The target was a DUF4404 domain-containing protein from Chlorobiaceae: MEKQRLRELLKQLHQELEQTNTVDESTGEVLADLKEDINRLVQEETTIEDEQEGLTERLNDAVGHFEEDHPKLSMVMQHVLDSLARMGF

The starting binder was a nanobody (VHH): DVQLVESGGGLVQAGGSLRLSCAASGFTSSDFFMYWGRQAPGKGREWVSFIGAKRGNTAYASSVKGRFTISRDNAKNTLYLQMNNLKPEDTALYYCAKVDLGDLGGFEYSWGQGTQVTVSS

Predicted starting complex, target first:
């Protein structure tokens, strides 16, 4: 149940990342990096267990970039972080 | 059966403080992201703050950051918004919401009716 919930959230995060546009170059680079990382997880090219520490750190660093201008994206990111915490990561 | 009842609004002078409450019933509020929004007369809805479920992480709109604090009392199943250093532009109907994941992606919000905050200059 927790792994399936996390996979659903990662698919939602991927969709939100693909729909997000920004004019700020710094935020754009964070966005591009996240899109690639999340796409690999959604395509199952790597595992949550192998990537969870890096994913947690990257998402924590990224949330501030999107908090004000992209609150929906920020909320999806925080849901992923919350799901990882529920799994013990 | 989900109900959210906001209270604690009122008239306050600029620089003053208010604490809003959002009493939740029909669900356990600590299992969900909870949200405060506001709407001033003649304007669209504006995001104010949310608090996460397990991690309890908080986020704030830039217009309120440093002045407002969201919190939750799990024993009372109640969400709070502490508002300090209030300004006339904070005048609005404040409402809370439960945030759910939608079946087709995105978020679904269950809103309360709101509580009016009026800040006089």
């Amino acid at each position: 149940m927790e792994k399936q919930r996390l996979r659903e959230l990662l698919k939602q995060l991927h969709q939100e990342l693909e729909q997000t546009n920004t004019v700020d170059e710094s935020t754009g680079e964070v966005l591009a990096d996240l899109k690639e990382d999340i796409n690999r997880l959604v395509q199952e090219e790597t595992t949550i267990e192998d990537e969870q520490e890096g994913l947690t750190e990257r998402l924590n660093d990224a949330v501030g970039h999107f908090e004000e201008d992209h609150p929906k994206l920020s909320m999806v990111m925080q849901h992923v972080l919350d799901s990882l915490a529920r799994m013990g990561f | 059966d989900v109900q959210l009842v906001e209270s604690g609004g009122g008239l306050v002078q600029a620089g003053g403080s208010l604490r809003l409450s959002c009493a939740a019933s029909g669900f356990t509020s600590s299992d969900f992201f909870m949200y405060w929004g506001r709407q001033a007369p003649g304007k669209g809805r504006e995001w104010v703050s949310f608090i996460g479920a397990k991690r309890g992480n908080t986020a704030y709109a830039s217009s309120v950051k440093g002045r407002f604090t969201i919190s939750r009392d799990n024993a009372k199943n109640t969400l709070y918004l502490q508002m300090n250093n209030l300004k006339p532009e904070d005048t609005a109907l404040y409402y809370c919401a439960k945030v759910d994941l939608g079946d087709l992606g995105g978020f679904e919000y269950s809103w309360g009716q709101g509580t009016q905050v009026t800040v006089s200059s």

The site lay on the target's helices. Binder residues F33, Y35, F50 and F107 gathered around the target's M75, V76, Q78 and H79. CDR2 also reached target L81, D82, A85 and R86, the framework met E67, E68 and P71, and CDR3 extended to L9 and Q12. Numbering runs sequentially along each chain and follows no antibody scheme.

Every verdict on binding was computed from a predicted structure, and nothing was measured. Each variant was built on and compared with the best design so far, called the working design.

## Variant 1: F50W and A59Y

In CDR2, F50 rested against target M75 and Q78, and A59 against E67. Enlarging both was expected to hurt binding. The variant could not be placed reliably on the target. Crowding was plausible, but neither substitution could be blamed alone.

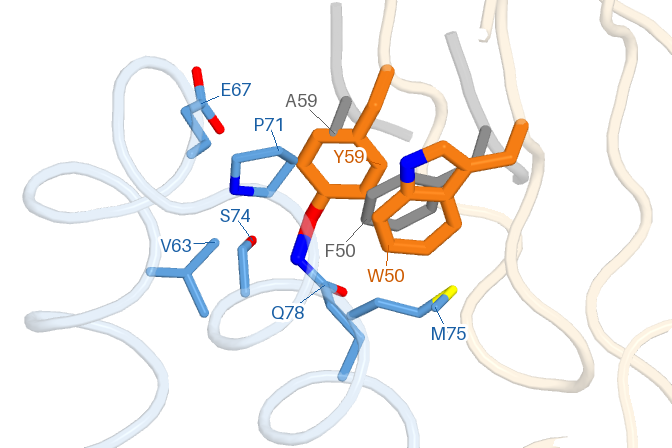
F50W and A59Y near target E67, M75 and Q78, with old side chains gray, new ones orange and target residues blue. These views use one predicted model apiece and draw its polar contacts as dashes; the description keeps to bonds found in a majority of the models.

## Variant 2: V99S

V99 in CDR3 only grazed target M75 and H79. With serine there, the nanobody was predicted to bind more weakly. Its placement was uncertain, though a small polar group may have supported the nearby hydrophobic packing less well.

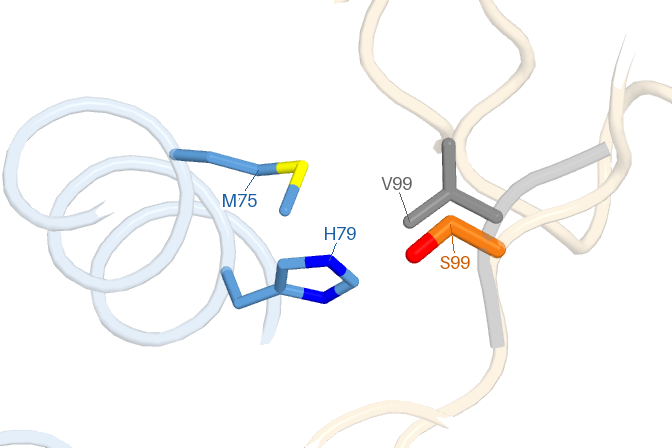
V99S beside target M75 and H79.

## Variant 3: R55W

R55 in CDR2 lay against target L81, D82 and A85, hydrogen-bonding to N60 and, through its backbone, to D82. Tryptophan was expected to hurt. No dependable complex emerged; perhaps the rigid rings could not fit where a flexible chain had.

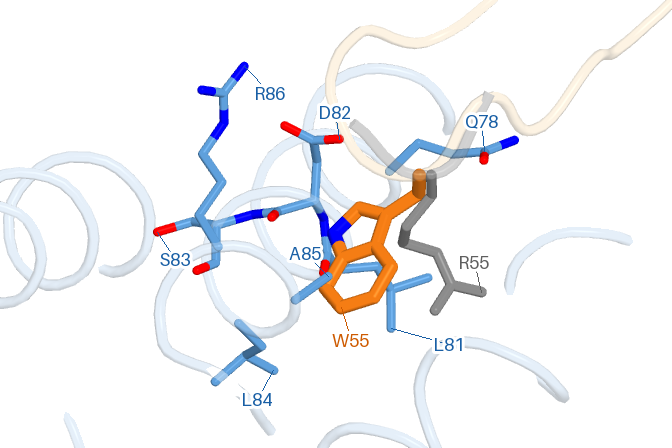
R55W laid onto the earlier design's pose, near target L81, D82 and A85.

## Variant 4: S30Q

S30 in CDR1 brushed target R86. Glutamine left predicted binding about the same and was not kept. It found no lasting partner. Elsewhere, binder K65 gained a salt bridge to target E68, while binder N57 lost its hydrogen bond to Q78.

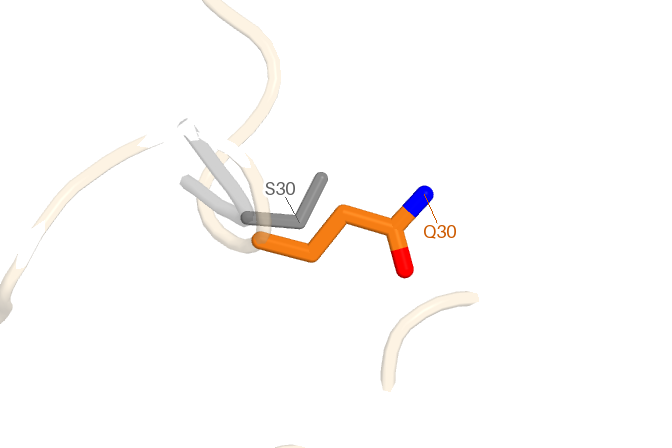
S30Q, with no target residue close enough to draw.

## Variant 5: S30Y

The same serine, at the edge of target R86, next became tyrosine. This variant was predicted to bind far more weakly, and no trustworthy pose was available to explain why. Since glutamine was tolerated, the bulky ring may have been the difficulty.

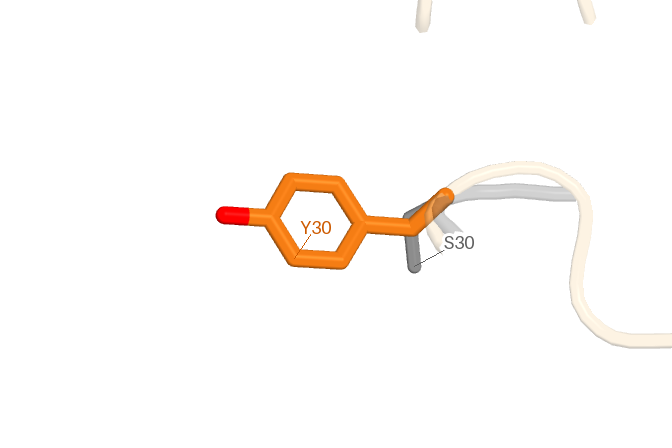
S30Y laid onto the earlier design's pose, with no target residue in drawing range.

## Variant 6: A53R

A53 in CDR2 made glancing contact with target D82 and R86. Arginine weakened predicted binding. The complex was poorly defined, but a long, positive side chain might have been cramped there or repelled by target R86.

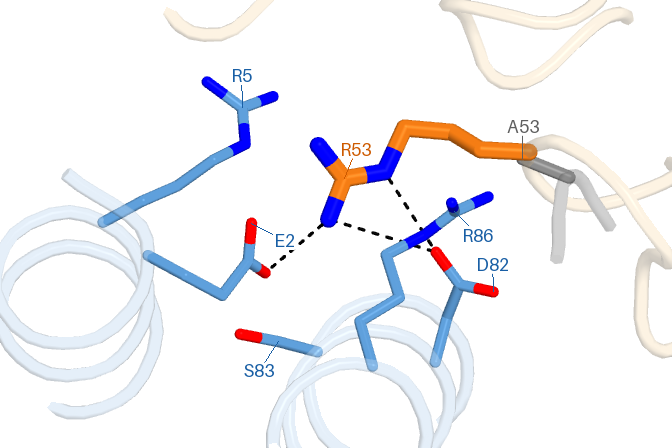
A53R near target R5, D82 and R86.

## Variant 7: F50M and A59N

Binder F50, against target M75 and Q78, became methionine, while A59, against E67, became asparagine. Together they were expected to hurt. No reliable arrangement was found, and the loss of the ring could not be separated from the added polar group.

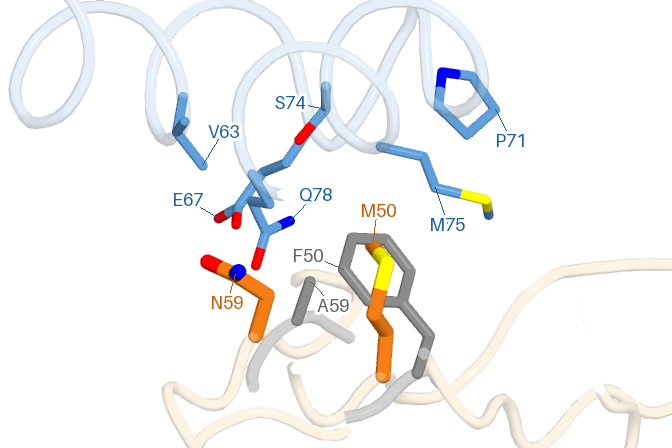
F50M and A59N near target E67, M75 and Q78.

## Variant 8: K54V

K54 in CDR2 leaned on target R86 and made a backbone hydrogen bond to D82. The valine variant was predicted to bind more tightly and became the working design. Valine kept both contacts and added packing against D82, although binder Y35 lost contact with target M75. Removing a positive charge beside R86 probably contributed.

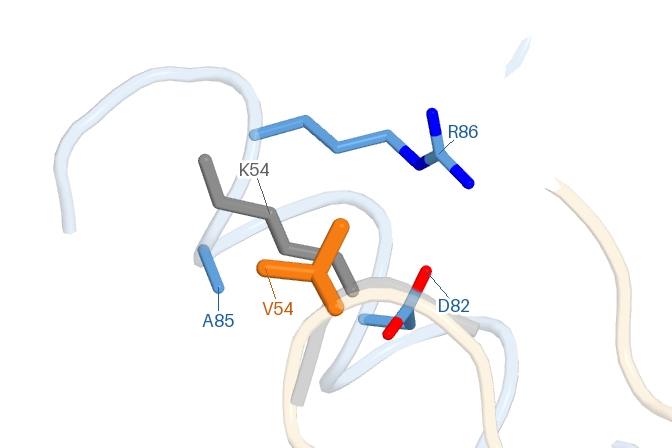
K54V beside target D82, A85 and R86.

## Variant 9: D31I

In the working design, the backbone of D31 in CDR1 hydrogen-bonded to target R86. Isoleucine was expected to hurt greatly. Its contacts could not be established, but the substitution removed a negative charge that likely complemented that arginine.

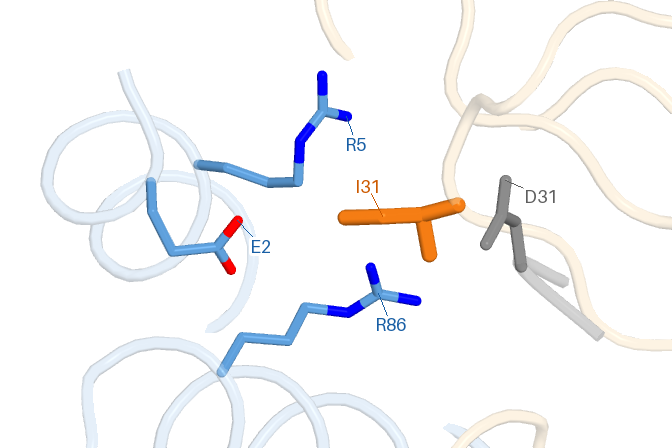
D31I laid onto the earlier design's pose, near target E2, R5 and R86.

## Variant 10: G52T

G52 in CDR2 had no consistent contact with the target. Threonine was expected to help and was carried forward. It packed against target Q78, perhaps filling a gap and settling the loop. Binder A53 gained a backbone hydrogen bond to target D82, V54 reached A85, and Y35 regained M75. The predicted gain came despite lost contacts from binder D31, R55 and V99 to target R86, N60 and M75, respectively.

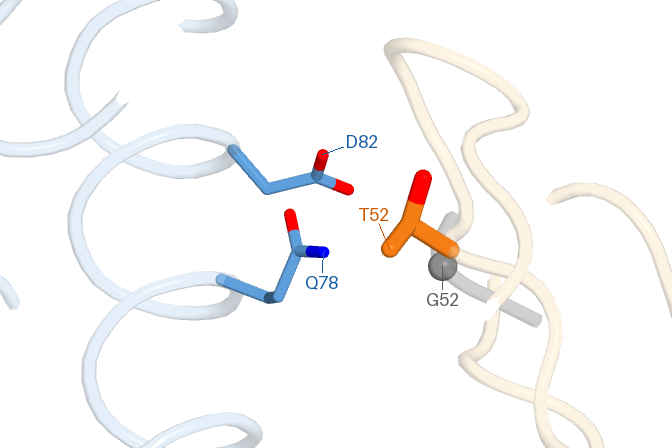
G52T beside target Q78 and D82.

## Variant 11: F107Y

F107 in CDR3 sat against target M75, V76 and H79. Adding a hydroxyl made predicted binding weaker. Tyrosine hydrogen-bonded to the backbone of V76 but left M75. Binder A53 also lost its bond to target D82, and R55 lost its salt bridge to D82 and its bond to the Q78 backbone, while regaining N60. The new contacts apparently did not repay these losses.

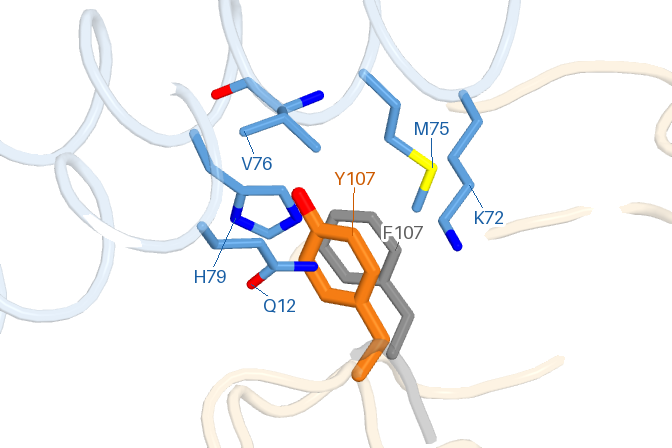
F107Y among target M75, V76 and H79.

## Variant 12: S29F and R55L

S29 in CDR1 had no regular target partner. Binder R55 hydrogen-bonded to target Q78, lay against L81 and A85, and held D82 by a salt bridge and a backbone hydrogen bond. The double variant was predicted to bind more tightly, and both substitutions entered the working design.

Leucine gave up the polar side-chain contacts but kept the packing and backbone bond. F29 made no stable target contact, while binder D31 gained a salt bridge and a backbone hydrogen bond to target R86. Leucine plausibly suited the nonpolar L81 and A85 without tryptophan's bulk, but neither substitution was tested alone.

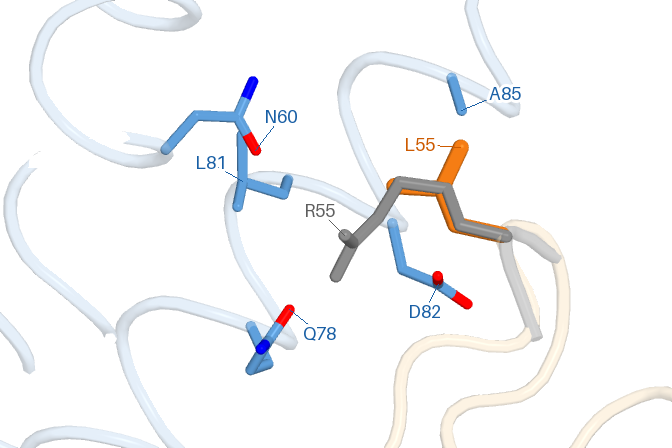
R55L near target Q78, L81, D82 and A85.

## Variant 13: A53G and L101I

Binder A53 bonded through its backbone to target D82, and L101 in CDR3 touched target L9. Changing both was expected to hurt. Glycine only skimmed D82, isoleucine contacted L9 and H79, and binder V54 lost A85. A more flexible CDR2 may have been responsible, though isoleucine's part remained unresolved.

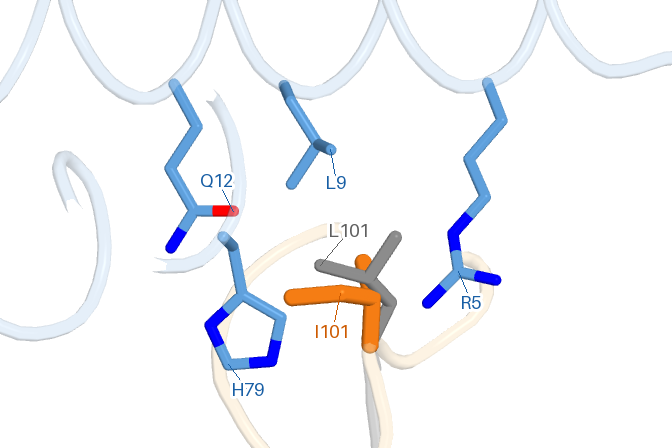
L101I near target L9, Q12 and H79.

## Variant 14: F32Y

F32 in CDR1 did not engage the target consistently. Tyrosine was expected neither to help nor to hurt and was not adopted. It also lacked a target partner, which probably explained the tolerance, although binder V54 lost contact with target A85.

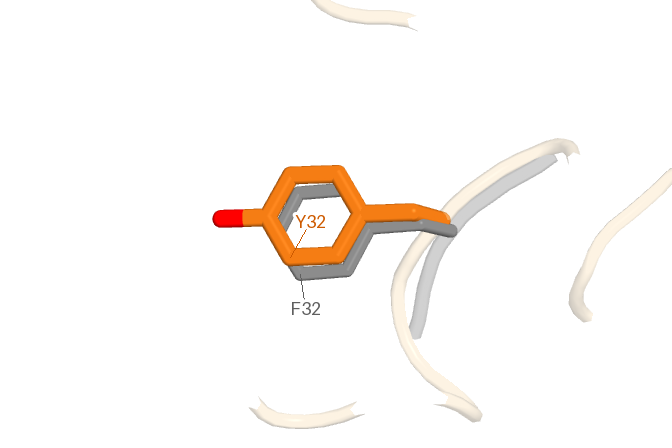
F32Y, with no target residue near enough to show.

## Variant 15: D103P

D103 in CDR3 had no persistent target contact. Predicted binding hardly moved with proline, so aspartate stayed. Proline gained no contact either, suggesting that the interface depended little on this side chain.

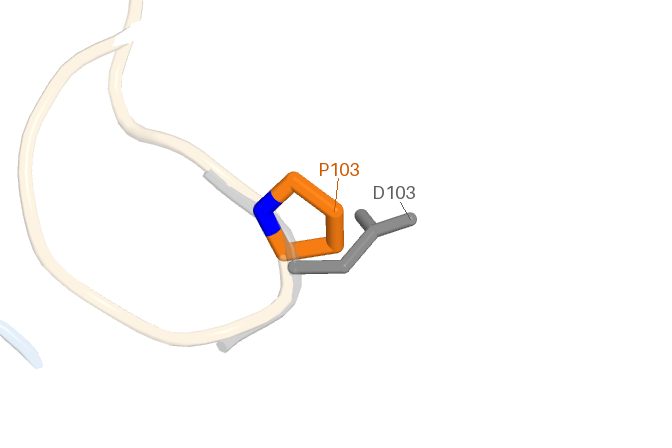
D103P, with no target residue within drawing distance.

## Variant 16: F107Y

Binder F107, still against target M75, V76 and H79, became tyrosine again, now alongside F29 and L55. The variant was predicted to bind about as tightly as the working design, which stayed unchanged. This time tyrosine retained the packing and hydrogen-bonded to H79, while binder V54 lost A85. Keeping M75 may explain why the hydroxyl was tolerated in this background.

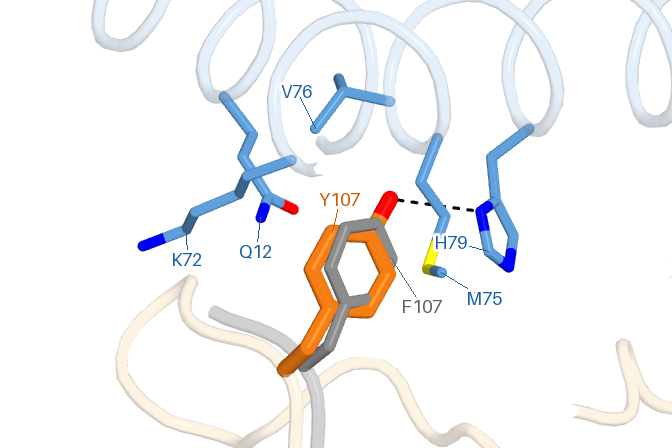
F107Y beside target M75, V76 and H79.

## Variant 17: L101Y

Binder L101 rested on target L9. Tyrosine made no clear difference to predicted binding and was not retained. It touched target Q12 as well as L9, so the position seemed to accept a larger side chain without rewarding it.

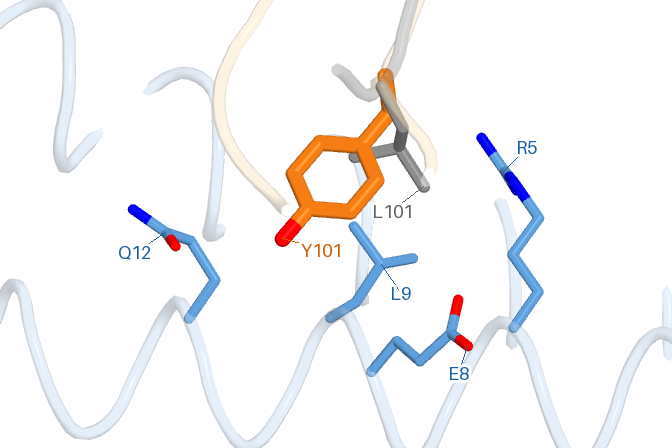
L101Y near target L9 and Q12.

## The resulting design

The best design overall was variant 12, carrying S29F, G52T, K54V and R55L: DVQLVESGGGLVQAGGSLRLSCAASGFTFSDFFMYWGRQAPGKGREWVSFITAVLGNTAYASSVKGRFTISRDNAKNTLYLQMNNLKPEDTALYYCAKVDLGDLGGFEYSWGQGTQVTVSS

It was predicted to bind far more tightly than the start, with moderate confidence in the modelled interface.

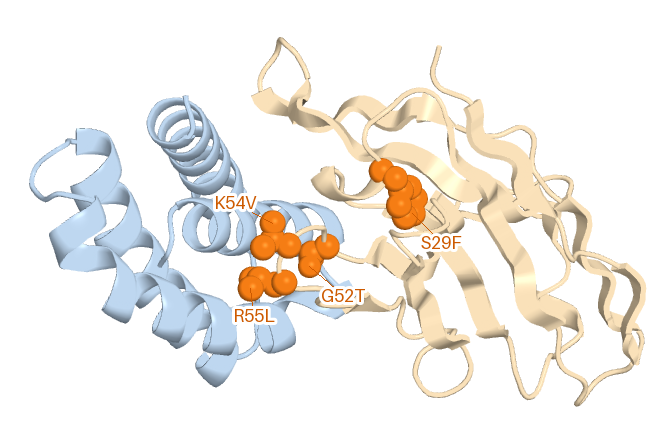
The whole final complex, with the target pale blue, the binder pale orange and side chains that differ from the start as orange spheres.

The predictions favored an aromatic core of binder F33, Y35, F50 and F107 around target M75 and its helical neighbors. Beside it, they favored compact, uncharged CDR2 residues: threonine at 52 against target Q78, alanine at 53, valine at 54 beside R86 and, when paired with F29, leucine at 55 against L81 and A85. The backbone of binder residues 53 to 55 held target D82. At the edges, acidic binder D31 complemented target R86, leucine or tyrosine at 101 covered target L9, and framework W47 and K65 met target P71 and E67.

The predictions disfavored large rings at binder positions 30 and 55, arginine at 53, isoleucine at 31 and serine at 99, along with the paired changes tried at 50 and 59 and at 53 and 101. Tyrosine at 107 was neutral at best, leaving phenylalanine the preferred choice.